# Fitting a nanobody to a CRM domain-containing protein

The surface this nanobody covers belongs to a CRM domain-containing protein from Ignicoccus. A target loop carrying E53 and Y54 leads into a helix, where acidic D58 and E62 lie beside nonpolar V59 and V63, with L22 nearby on another loop.

Target sequence: MKELRGRLSQMKPTVHIGKNGLSEAVLNEIKRQLRDKGYVKVKIEKSVIRILEYDRKDVAREVAERLGAELLDVRGRTFVLVDNKKGISLDALVPKKRKRR

Starting binder: QVQLQESGGGLVQAGGSLRLSCAVSGITVSKLIHYWYRQAPGKQRELVAIIKIKGSTSYADSAKGRFTISRDNTKNTVYLQMDNLKPEDTAVYYCNARRILGEYWGQGTQVTVSS

Here is the predicted structure of the unmutated complex.
Amino acid sequence: MKELRGRLSQMKPTVHIGKNGLSEAVLNEIKRQLRDKGYVKVKIEKSVIRILEYDRKDVAREVAERLGAELLDVRGRTFVLVDNKKGISLDALVPKKRKRR
Amino acid sequence: QVQLQESGGGLVQAGGSLRLSCAVSGITVSKLIHYWYRQAPGKQRELVAIIKIKGSTSYADSAKGRFTISRDNTKNTVYLQMDNLKPEDTAVYYCNARRILGEYWGQGTQVTVSS
């Protein structure tokens, strides 16, 4: 779990929640990535926190609850969901290649 | 389950005051953005006041200076203090609350202001 969180912290978010909230289109993309990959990394735009005053951890928990997904990690304005039943793609579990001498 | 229940409406003379309450269950009130709306017969529902999660507030022009939205975390309740009431304020008042995905409405409470 610790190594997995380290790997996921380096990954680029593929879904964004902006000031227009979490539209059906955004929610459907989160569902698609969970189905296809077993995980999704989501970024919460600054406006959600600053203008709407939502708490980043509460947003992450609410999305996880709605989708029946596990909330794996919350770091800064990003969070990672995993599919409870499908697990995480084997690519995400493979250690990163190290630079050889 | 999140539920909102309004109370405090009634009949009041012009120039008088009322305090509406919106009791919240199923979630801590400070995790929601709260709104008060009102709807007079034959008119569209209109926004009256907002209190955001960190406590900042905003008001419709018709409410500024007369109405105050507030929140009591101990009682898990949102209030609308309405002062200097006018017959034009006669309406059903609704408590509304929102999360990033969830939206919740109360049943409404009638406010009637006689001249």

Numbering is sequential along each chain and follows no antibody scheme. Structures and binding outcomes alike are computed, and none has been checked by experiment. Each step makes one or two swaps in the incumbent, the best binder so far.

## CDR3 and CDR1 around target Y54

With R to I at position 98, the predicted association deteriorates. The arginine, in CDR3, only grazes target Y54, yet the isoleucine variant cannot be placed reliably. So light a contact does not explain the loss.

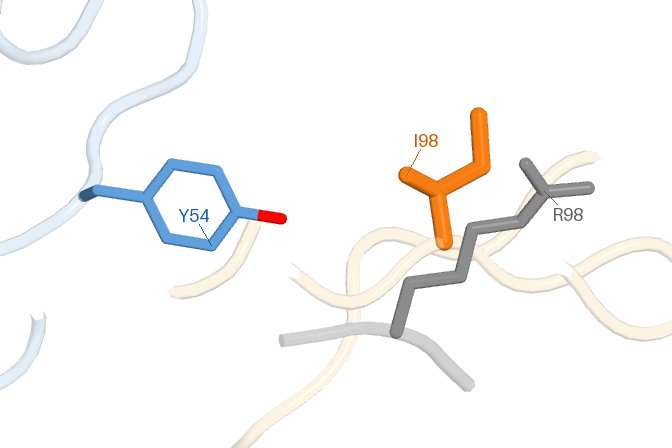
R to I at position 98 near target Y54, with the old side chain gray, the new one orange and target residues blue. Dashes in these pictures mark polar contacts in a single prediction; the text follows the consensus of the predictions, so the two can differ.

Together, I to V at position 100 and L to P at position 101 are expected to leave the binder holding far less tightly. The original pair covers target L22, Y54, V59 and V63, and both backbones hydrogen-bond to target E62. The variant has no dependable pose, and neither swap can be blamed alone.

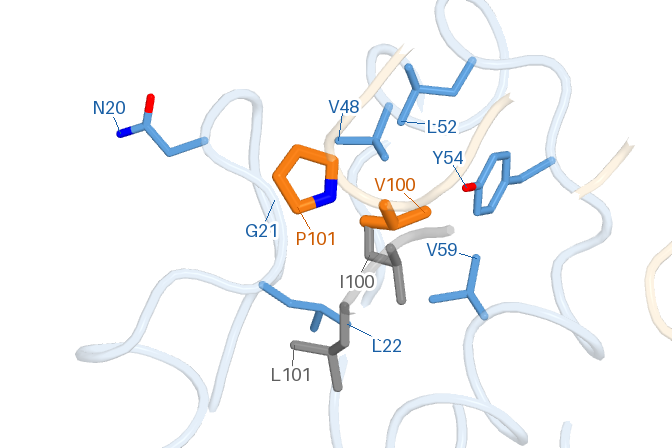
I to V at position 100 and L to P at position 101, with target L22, Y54 and V59.

Modelling suggests that I to V at position 33 enhances recognition, making this variant the incumbent. The smaller CDR1 side chain keeps target Y54 and adds target L52. Binder K52 and I53 also reach that leucine, and binder R99 gains a salt bridge to target E65. Trimming a methyl group may let the surfaces settle closer.

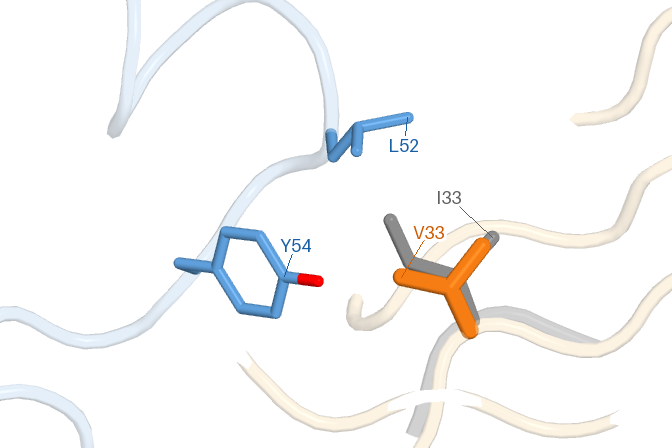
I to V at position 33, with target L52 and Y54.

For I to L at position 100, the prediction flags a possible affinity loss. Leucine reaches target I17 but gives up target Y54, and binder V33 loses target L52. Since the two side chains are equal in size, the position of the branch probably matters.

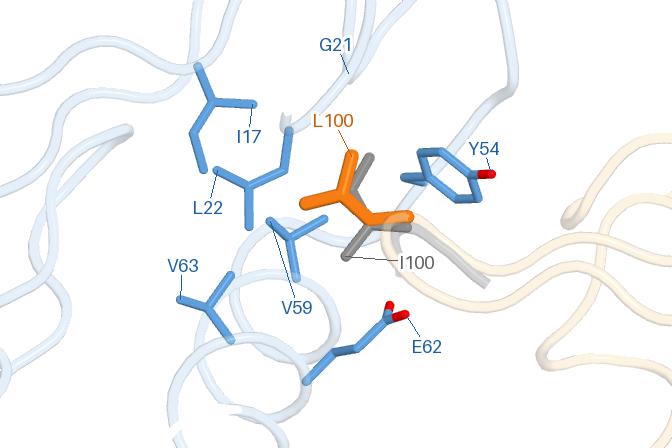
I to L at position 100, with target I17, L22, Y54 and V59.

The swap of I to P at position 100 badly hurts predicted binding, leaving no trustworthy placement. Proline lacks a backbone NH, so it cannot donate the hydrogen bond that isoleucine offers target E62, a likely part of the cost.

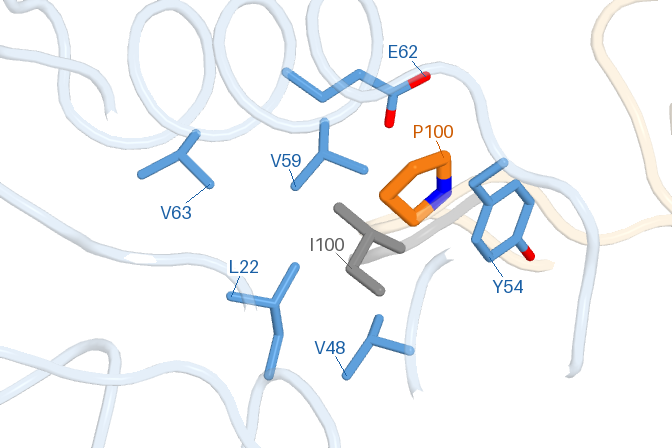
I to P at position 100, with target Y54, V59 and E62.

## CDR2 on the target loop, CDR3 along the helix

Modelled with the target, the variant with I to P at position 53 is seemingly a far stronger binder, and it becomes the incumbent. This CDR2 residue still rests against target E53 and Y54, though its backbone hydrogen bond to target L52 disappears. Elsewhere, binder K31 leans on target D58, binder R98 gains a backbone hydrogen bond to target Y54, and binder I100 reaches target G21. Proline may stiffen CDR2 in a shape that seats the other loops better.

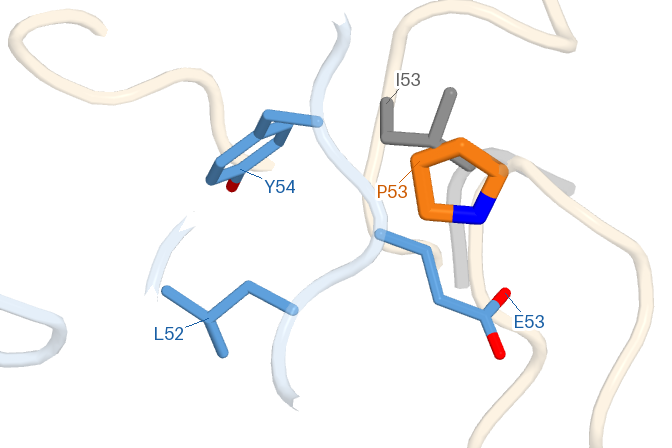
I to P at position 53, with target L52, E53 and Y54.

With I to P at position 100 on this new incumbent, the computed association deteriorates sharply. Proline touches target Y54, V59 and E62, but loses target I17, G21 and V48 along with the backbone hydrogen bond. Both reach and the NH appear to count.

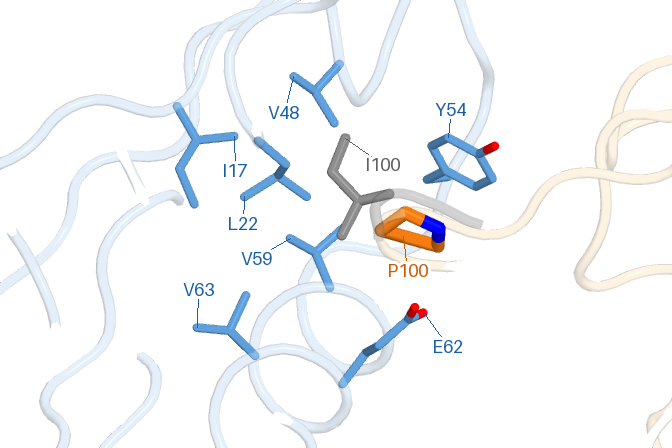
I to P at position 100, with target I17, V48, Y54 and E62.

The pairing of R to K at position 98 and L to I at position 101 is predicted to tighten binding, and both swaps carry forward. Lysine keeps the backbone bond to target Y54, and isoleucine keeps target L22, E62, V63 and R66. Binder I100 stops resting against target E62. These similar contacts neither explain the gain nor assign it to one swap.

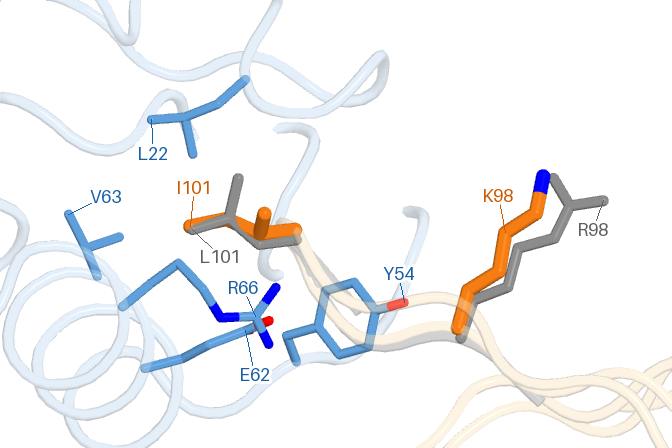
R to K at position 98 and L to I at position 101, with target L22, Y54, E62 and V63.

Our model suggests that K to R at position 52, together with I to V at position 101, hinders recognition. Arginine touches target L52 but drops lysine's hydrogen bond to the backbone of target I51. Valine keeps the same neighbours, yet binder positions 100 to 102 all lose their backbone bonds to target E62. Either swap could be responsible.

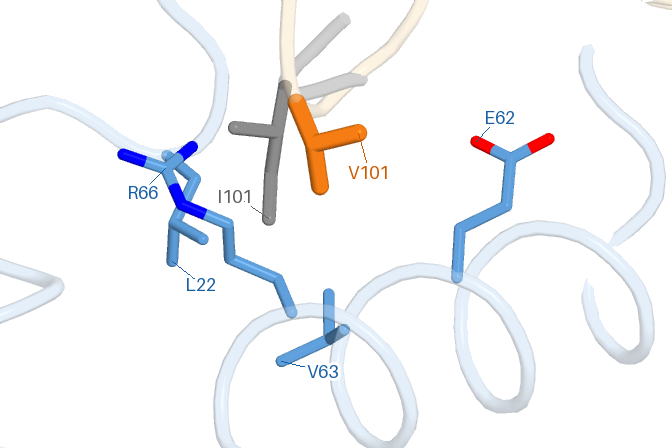
I to V at position 101, with target L22, E62, V63 and R66.

For K to R at position 54, the prediction flags little change in affinity, so the incumbent stays. Arginine preserves the contacts with target E53 and adds a hydrogen bond to the backbone of target I49, while binder R99 pairs with target E65. Such polar gains may only repay the cost of displacing water.

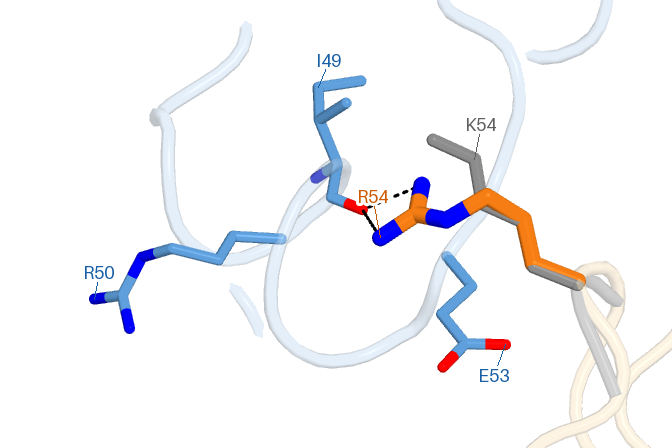
K to R at position 54, with target I49, R50 and E53.

The swap of R to K at position 99 hurts predicted binding. Lysine still lies against target E62, but the salt bridge goes, as does the backbone bond from binder G102 to that glutamate. Charge alone seems insufficient without arginine's longer reach and broad hydrogen-bonding tip.

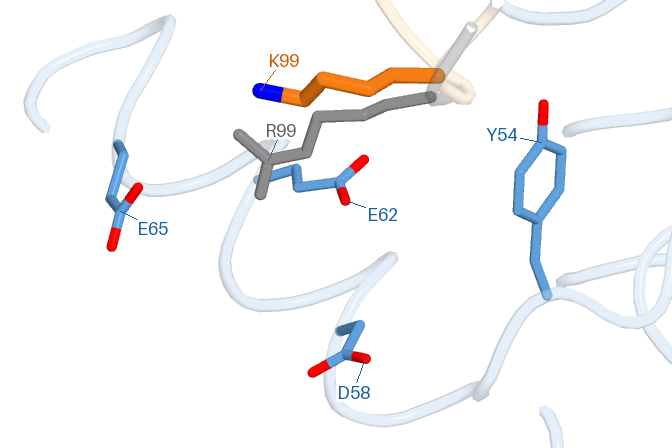
R to K at position 99, with target D58, E62 and E65.

Modelled on the current incumbent, I to P at position 100 seemingly gives a weaker binder. Contacts with target I17, G21 and V48 vanish again, and both this position and binder G102 lose their backbone bonds to target E62.

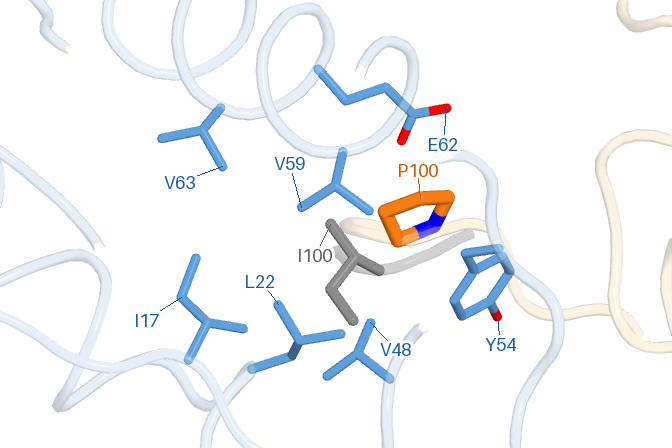
I to P at position 100, with target I17, V48, V59 and E62.

## Target E53, Y54 and the neighbouring nonpolar patch

With L to V at position 32, the modelled association deteriorates. Valine sits more fully against target Y54 than this CDR1 leucine does, but binder I100 loses target G21 and V48. A closer local fit may come at the expense of CDR3's seating.

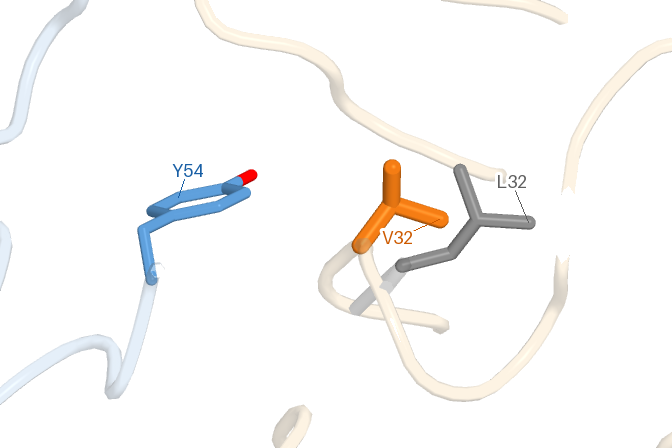
L to V at position 32, with target Y54.

Changing K to N at position 54 is expected to leave the binder holding far less tightly. Lysine lies along target E53 and bonds to it through its backbone, whereas the variant's placement is uncertain. Since arginine is tolerated, a long, positive side chain probably suits this acidic neighbour.

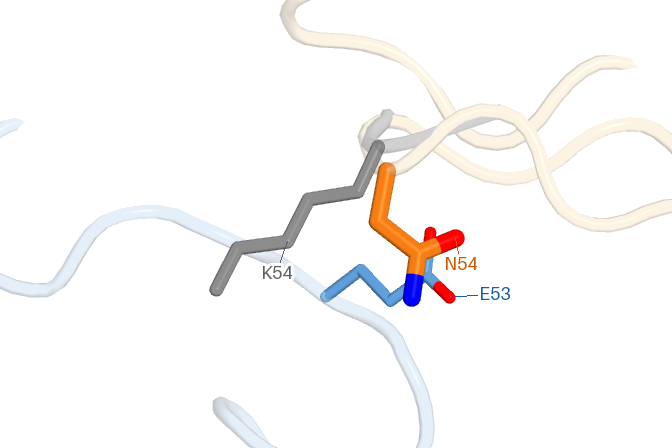
K to N at position 54, laid onto the earlier design's pose beside target E53.

Modelling suggests that I to H at position 100 greatly hinders recognition, and no reliable pose emerges. Isoleucine nestles among target I17, G21, V48, Y54 and V59, a largely nonpolar hollow that a flat, polar ring probably fills poorly.

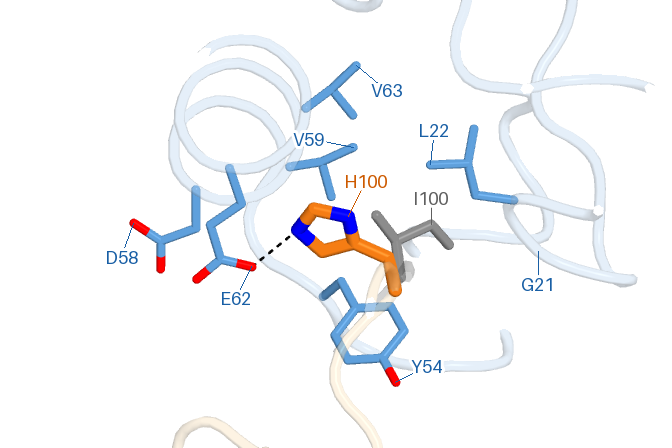
I to H at position 100, with target G21, Y54 and V59.

For K to E at position 98 with I to L at position 101, the prediction flags a large affinity loss. Both positions keep their contacts, but binder I100 slips off target V48 and V59. Leucine served in earlier incumbents, so suspicion falls on a negative charge near an acidic surface, though this step does not test it alone.

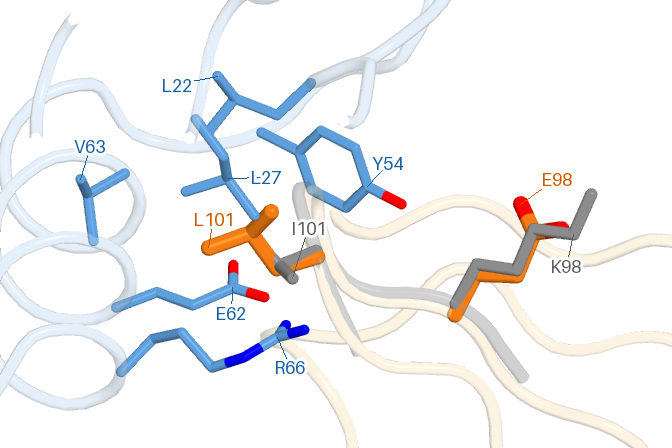
K to E at position 98 and I to L at position 101, with target L22, Y54 and E62.

Combining K to R at position 54 with R to K at position 99 hurts predicted binding. The new arginine again reaches target I49, while target E62 loses its salt bridge and its bond to binder G102. The earlier single swaps point to position 99 as the cause.

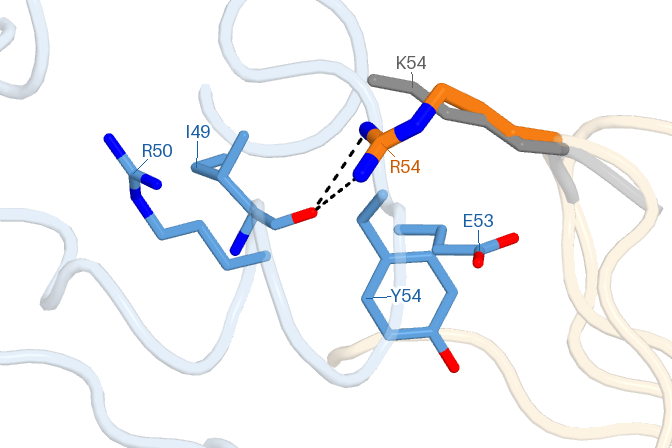
K to R at position 54, with target I49, E53 and Y54.

In the model, the variant with K to N at position 52 is seemingly a far weaker binder, without a settled pose. Asparagine is neutral and probably too short to lie along target E53 while reaching the backbone of target I51, as lysine does.

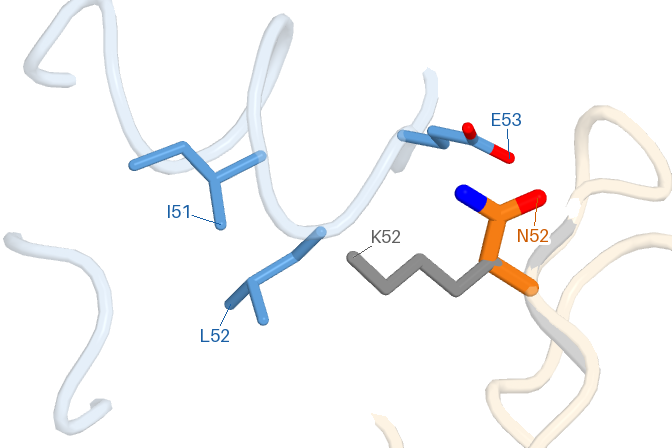
K to N at position 52, laid onto the earlier design's pose beside target I51, L52 and E53.

## The whole interface

The best design carries I to V at position 33, I to P at position 53, R to K at position 98 and L to I at position 101. Its interface is modelled with confidence, and its predicted binding is far better than the starting binder's.

Final binder: QVQLQESGGGLVQAGGSLRLSCAVSGITVSKLVHYWYRQAPGKQRELVAIIKPKGSTSYADSAKGRFTISRDNTKNTVYLQMDNLKPEDTAVYYCNAKRIIGEYWGQGTQVTVSS

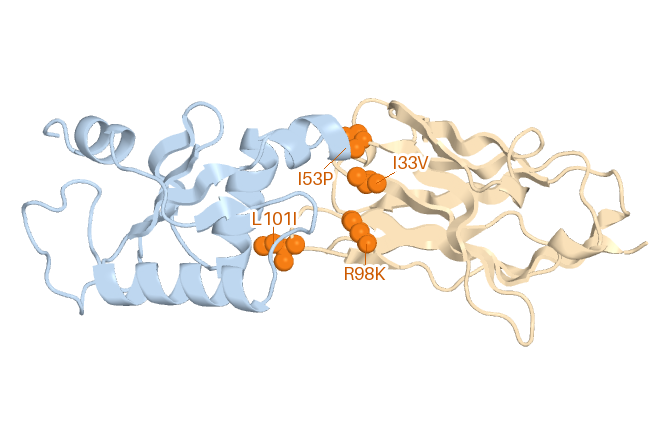
The final complex, with the target pale blue, the binder pale orange and the changed side chains as orange spheres.

The predictions favor a CDR3 with isoleucines at positions 100 and 101 on the target's nonpolar patch, while binder R99 and the backbone of positions 100 to 102 hold target E62. Around target E53 and Y54, they favor a binder with valine at 33, proline at 53, lysine at 52, and lysine or arginine at 54, supported by leucine at 32 and a positive residue at 98. Binder K31 and S56 contact target D58 and E53, respectively, but remain untested.

The swaps to avoid, by these predictions, are proline, histidine or leucine at 100, lysine at 99, asparagine at 52 or 54, valine at 32, and isoleucine or probably glutamate at 98.